Interviewer: The target is a bacterial single-stranded DNA-binding protein, with this sequence: MQQIQIIGNLGEDCQTREFNGRRFVSFRVACSEKIQTNEGPKEVTTWYSCTYNKMDSGVLQYLVKGTKVFVQGRPTYRLYDSATFHCKMIDVSIFVDLIQLCGGRSDQTEQTTDQSDDDAKPF

The starting design, a 94-residue minibinder, is: GHGHAAADAARRKMSEEEKRRIKERLAEVEELFDELVEADEELAERLEDNYDRFLAQLMMLMEMGDPEAAERLFERQREEFEEMRERIRRRRRQ

Where do they meet?

Designer: The binder's second helix lies across target strands bearing Phe19, Phe95 and several arginines, while its N-terminal loop reaches target Tyr80. Every structure and binding outcome here is computed, and none is measured. Each mutant is compared with the working design, initially the starting sequence, and replaces it only if predicted to be better.

Interviewer: What does p.His4Asn + p.Leu55Tyr do?

Designer: It is predicted to be very harmful. Binder His4 originally rests against target Arg28 and Trp47, and Leu55 against target Phe19, Asn20 and Arg22. Tyrosine may be too bulky there, but the mutant has no reliable placement to inspect.

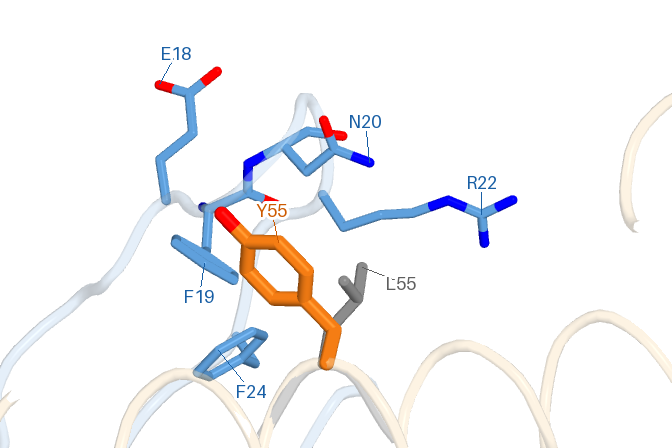
p.Leu55Tyr overlaid on the earlier pose near target Phe19, Asn20 and Arg22, with the old side chain gray, the new one orange and target residues blue. Throughout, dashed lines are the polar contacts of just the one model drawn; the discussion ignores those that don't recur across predictions.

Interviewer: And p.Ala10Tyr + p.Leu55His + p.Leu61Gln + p.Met64Tyr?

Designer: This is a much poorer predicted binder, with an uncertain position. Beforehand, binder Ala10 contacts target Asp81, while Leu61 and Met64 lean on target Arg78. Polar histidine may suit the Phe19 surface less than leucine, though any of the substitutions could contribute.

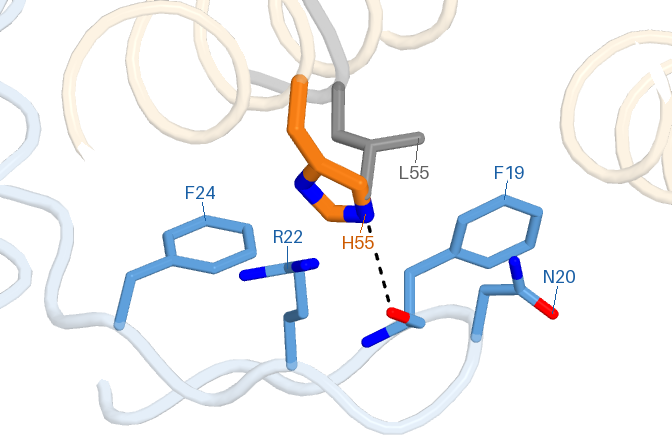
p.Leu55His beside target Phe19, Asn20, Arg22 and Phe24.

Interviewer: How about p.Ala10Ser + p.Asp66Ser?

Designer: The pair is predicted to be harmless. Binder Ser10 keeps the backbone hydrogen bond with target Asp81 and adds another, while Ser66 gives up the salt bridge to target Arg78. Either both effects are small or they cancel.

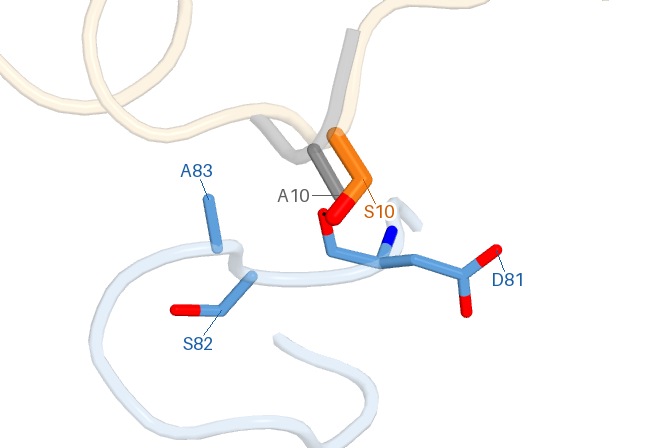
p.Ala10Ser beside target Asp81, Ser82 and Ala83.

Interviewer: What of p.Asp49Leu + p.Asp52Glu + p.Leu55Pro + p.Met62Ile?

Designer: By the model, it is far less likely to bind. Binder Asp49 and Asp52 normally pair with target Arg74 and Arg22 respectively, and Met62 touches target Phe19. No dependable complex emerges, possibly because proline disrupts the binder's second helix.

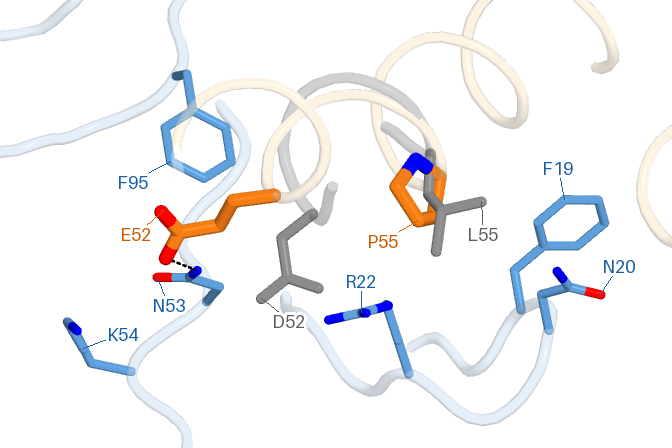
p.Asp52Glu and p.Leu55Pro near target Phe19, Arg22, Asn53 and Phe95.

Interviewer: Take p.Glu48Asp + p.Met64Phe.

Designer: Predicted binding is about unchanged. The binder's shorter Asp48 still pairs with target Arg22, and Phe64 adds target Tyr80 to methionine's contacts with Arg78 and Asp91. Meanwhile, binder Arg53 loses a hydrogen bond to the backbone of target Pro75.

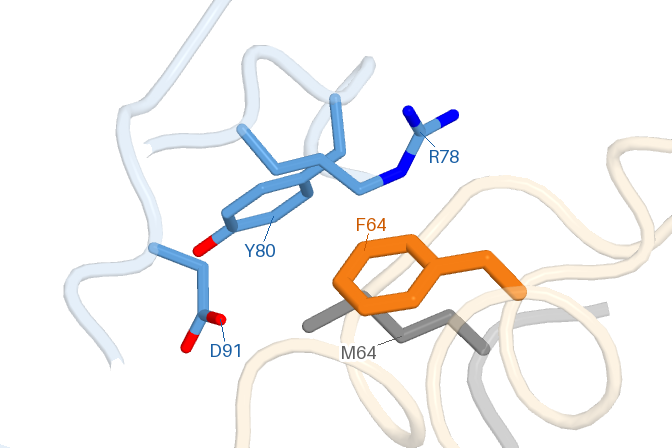
p.Met64Phe beside target Arg78, Tyr80 and Asp91.

Interviewer: And p.Glu48Ala + p.Asp49Trp?

Designer: These are predicted to be harmless together. Their salt bridges to target Arg22 and Arg74 disappear, as does the Pro75 hydrogen bond, but binder Trp49 lies against target Arg74 and Phe95. That new packing may compensate.

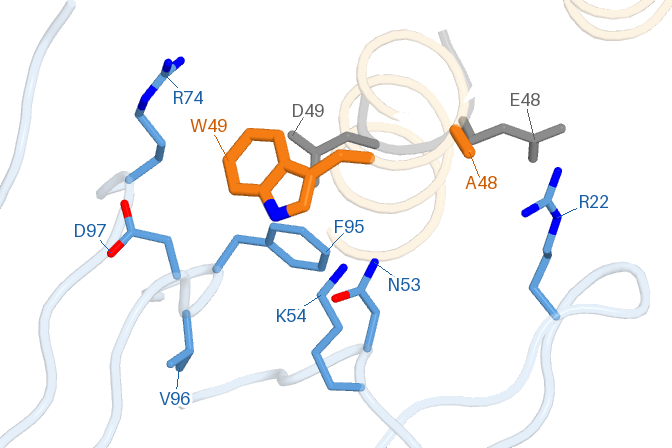
p.Glu48Ala and p.Asp49Trp near target Arg22, Arg74 and Phe95.

Interviewer: What happens with p.Asp8Trp + p.Leu26Gly + p.Asp52Pro + p.Gln57Ser?

Designer: The result is a far poorer predicted binder, which the model cannot place convincingly. In the working design, Asp8 hydrogen-bonds to target Tyr80, Ser82 and Thr84, Leu26 touches target Phe19 and Asn20, and Gln57 bonds to target Thr76. Proline removes the binder's Asp52 charge and, like glycine, may destabilize a helix.

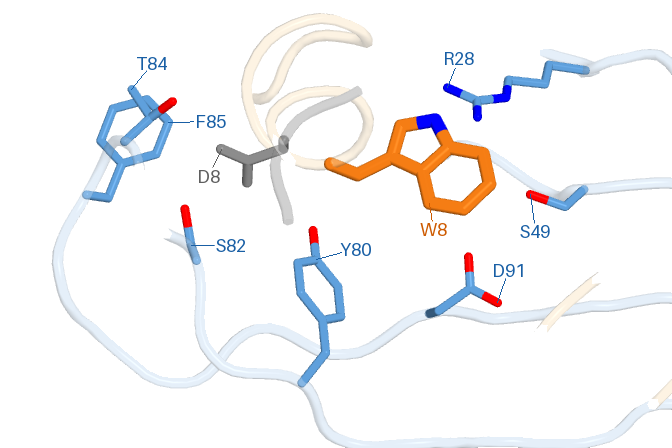
p.Asp8Trp near target Tyr80, Ser82 and Thr84.

Interviewer: How does p.Ala9Lys + p.Leu55Asp fare?

Designer: It is predicted to be severely harmful. Both replace nonpolar binder residues with charges, position 9 beside target Tyr80 and position 55 beside target Phe19. Burying charge could be costly, though the mutant's pose is too uncertain to confirm this.

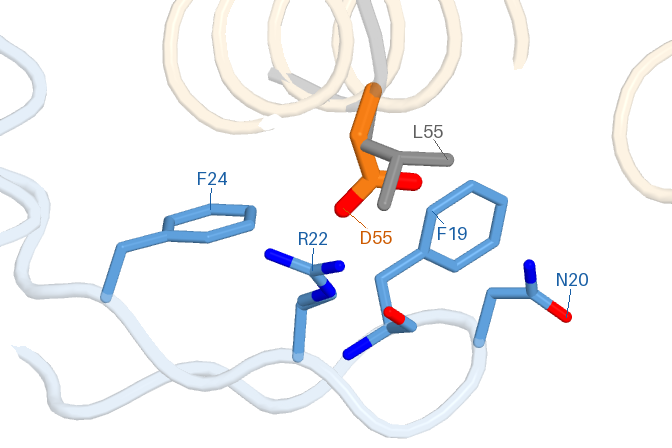
p.Leu55Asp overlaid on the earlier pose beside target Phe19, Asn20, Arg22 and Phe24.

Interviewer: What about p.Glu30Asp + p.Met64Trp?

Designer: This pair is predicted to be helpful, and becomes the working design. In the binder's first helix, Asp30 hydrogen-bonds to target Asn20, which glutamate only grazed. Trp64 spreads its broad ring over target Arg78, Tyr80 and Asp91. Phenylalanine reached those same residues without an overall gain, so the benefit could come from the larger ring, Asp30 or both.

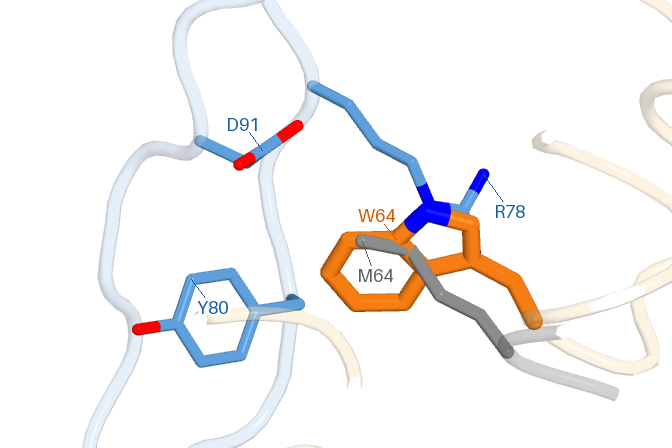
p.Met64Trp beside target Arg78, Tyr80 and Asp91.

Interviewer: And p.His4Trp + p.Asp8Asn?

Designer: The mutant is about as likely to bind, by the model. Binder Trp4 contacts target Arg28 and Trp47, while Asn8 lets go of aspartate's hydrogen bonds to target Ser82, Ala83 and Thr84. Neighboring contacts rearrange, suggesting this binder loop has alternative ways to sit.

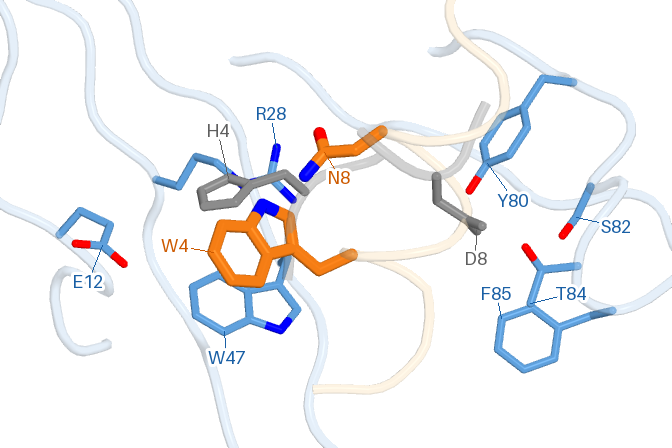
p.His4Trp and p.Asp8Asn near target Arg28, Trp47, Ser82 and Thr84.

Interviewer: What does p.Leu55Lys + p.Asp66Arg do?

Designer: It makes a much poorer predicted binder, and the pose moves. Binder Lys55 keeps target Phe19 and Arg22 but loses Asn20 and Phe24, which leucine touches in the working design. Binder Arg66 forfeits the salt bridge to target Arg78. Both put positive charge near target arginines, so repulsion is plausible.

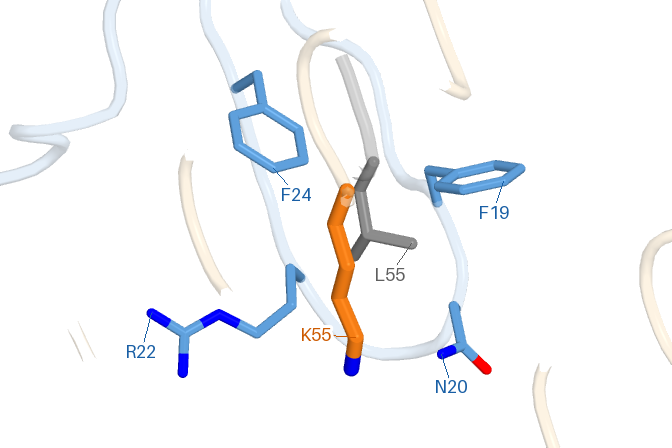
p.Leu55Lys beside target Phe19, Asn20, Arg22 and Phe24.

Interviewer: Consider p.His2Met + p.Asp8Asn + p.Arg53Ile + p.Leu61Lys.

Designer: Together they are predicted to be harmful, and the binder shifts. Its Met2 finds target Phe85, Ile53 keeps target Arg74 and Phe95, and Lys61 brushes target Thr76 instead of Arg78. Binder Asn8 again loses its hydrogen bonds, but that was tolerated earlier, so the contacts single out no cause.

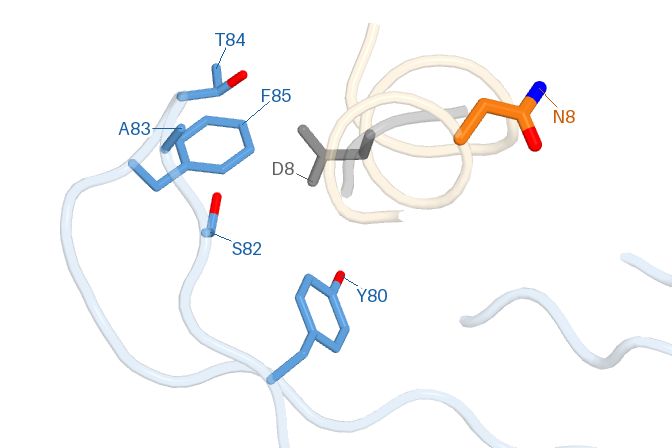
p.Asp8Asn near target Tyr80, Ser82, Ala83 and Thr84.

Interviewer: And p.Leu55Phe + p.Glu63Ser + p.Trp64Arg + p.Asp66Gly?

Designer: Binding becomes far less likely, by the model, with no trustworthy pose. The binder loses the acids that pair with target Arg17 and Arg78, and trades its tryptophan for a positive charge beside that same Arg78. Phenylalanine keeps binder position 55 nonpolar, but may have the wrong shape.

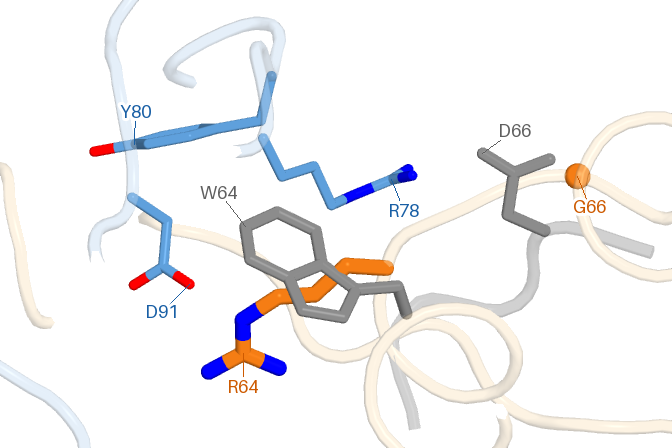
p.Trp64Arg and p.Asp66Gly overlaid on the earlier pose near target Arg78, Tyr80 and Asp91.

Interviewer: How about p.His4Leu + p.Ala56Phe?

Designer: They are predicted to be harmless. Binder Phe56 extends alanine's contacts with target Thr51 and Phe95 to Ser93 and Ile94, so there seems to be room. Possibly offsetting that, binder Leu4 touches target Arg28 without histidine's hydrogen bond, and binder Gln57 loses its bond to target Thr76.

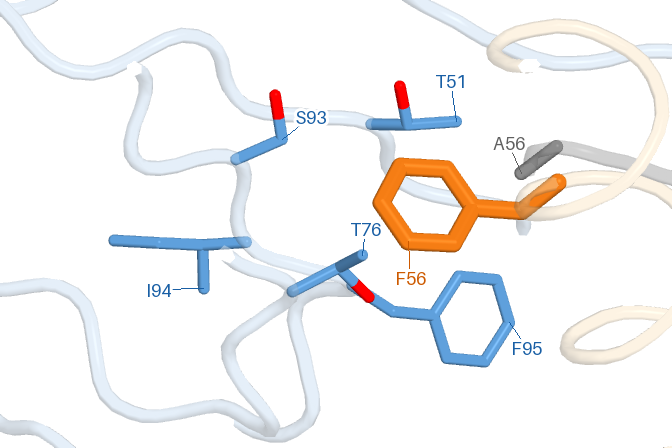
p.Ala56Phe among target Thr51, Ser93, Ile94 and Phe95.

Interviewer: What of p.Gly3Ile + p.Ala10Gln + p.Leu26His + p.Glu48Lys?

Designer: This is a far poorer predicted binder. Its Ile3 loses glycine's backbone hydrogen bond to target Arg28, Lys48 stays clear of target Arg22, and its Tyr51 stops resting on that arginine. Yet binder Gln10 adds contact with target Ala83, and His26 bonds to target Asn20. Charge repulsion may contribute, but the contacts hardly explain so large a drop.

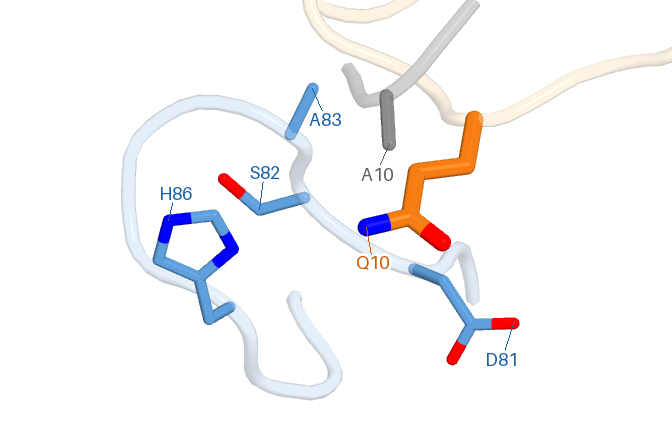
p.Ala10Gln beside target Asp81, Ser82 and Ala83.

Interviewer: Take p.Met59Phe + p.Glu63Asp.

Designer: The prediction is essentially level. Binder Phe59 keeps target Arg17 and Phe19 and gains Phe24, though binder Asp52 and Leu55 lose touch with that ring. Asp63 seems too short for the salt bridge to target Arg17, so gains and losses may balance.

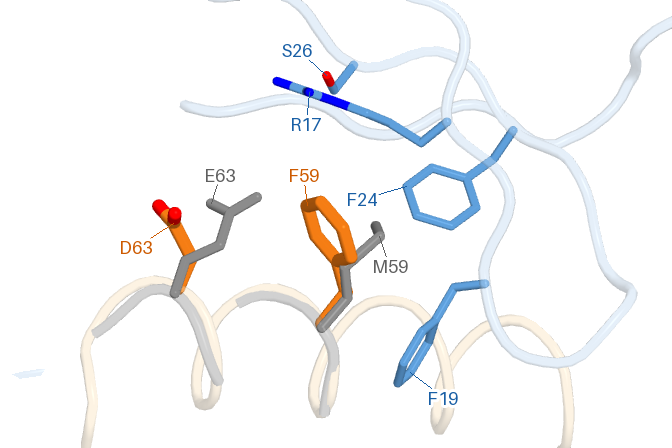
p.Met59Phe and p.Glu63Asp near target Arg17, Phe19 and Phe24.

Interviewer: And p.His2Asn + p.Arg53Phe + p.Met60Arg + p.Met62Leu?

Designer: This is a better predicted binder, and all four enter the working design. Binder Phe53 removes a positive charge beside target Arg74 and lies against Arg74, Thr76 and Phe95. Where methionine made only glancing contact, binder Arg60 forms a salt bridge with target Asp91 and a hydrogen bond to Ser93. Binder Leu62 keeps target Phe19, and Asn2 remains peripheral. Removing the charge at 53 may not suffice, since the isoleucine mutant did that too and fared worse.

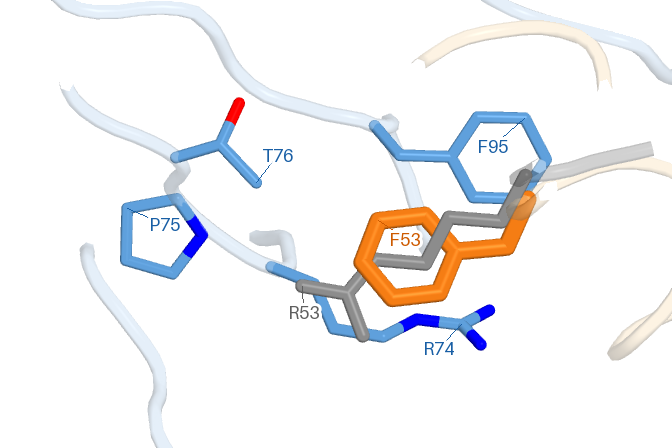
p.Arg53Phe beside target Arg74, Thr76 and Phe95.

Interviewer: What about p.Ala5Leu + p.Arg60Asn?

Designer: The pair is predicted to be harmless. Binder Leu5 only skims the target, giving up alanine's fit against Tyr80 and Asp91. Binder Asn60 keeps the bond to target Ser93 without the salt bridge, suggesting that the bridge is dispensable.

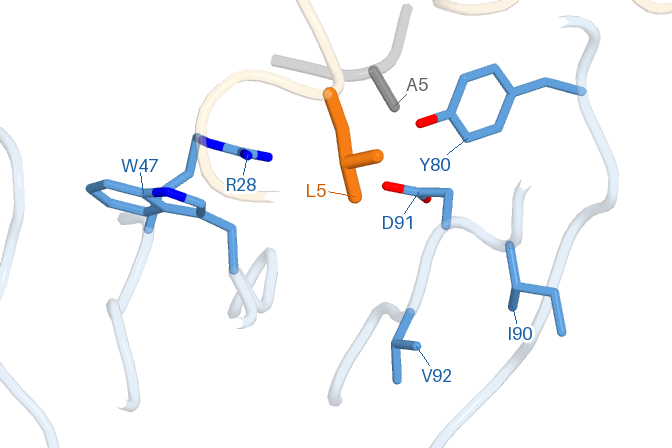
p.Ala5Leu near target Arg28, Trp47, Tyr80 and Asp91.

Interviewer: Which design comes out best overall?

Designer: The one carrying p.His2Asn + p.Glu30Asp + p.Arg53Phe + p.Met60Arg + p.Met62Leu + p.Met64Trp. It is a far better predicted binder than the start, with a confidently modelled interface: GNGHAAADAARRKMSEEEKRRIKERLAEVDELFDELVEADEELAERLEDNYDFFLAQLMRLLEWGDPEAAERLFERQREEFEEMRERIRRRRRQ

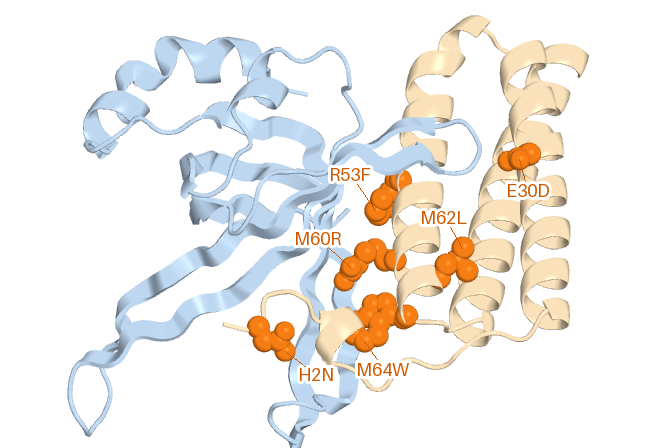
The final complex, with the target pale blue, the binder pale orange and side chains that differ from the start as orange spheres.

Interviewer: So what does this target want from a binder?

Designer: The predictions favor an intact second helix with leucine at 55, joined by nonpolar residues at 58, 59 and 62 around target Phe19. Every mutant replacing that leucine is predicted to be much worse, although each carries other substitutions too.

They also favor aromatics at binder 53, against target Arg74 and Phe95, and at 64, against target Arg78 and Tyr80. Polar residues at 30 and 60 supply hydrogen bonds to target Asn20 and Ser93. These preferences come from combined substitutions, so individual credit is uncertain.

Binder Asp52 keeps its pairing with target Arg22, while the salt bridges from 48, 49, 63 and 66 and the N-terminal loop's contacts look more negotiable. Avoid prolines in the helix, and new positive charges facing the target's arginines.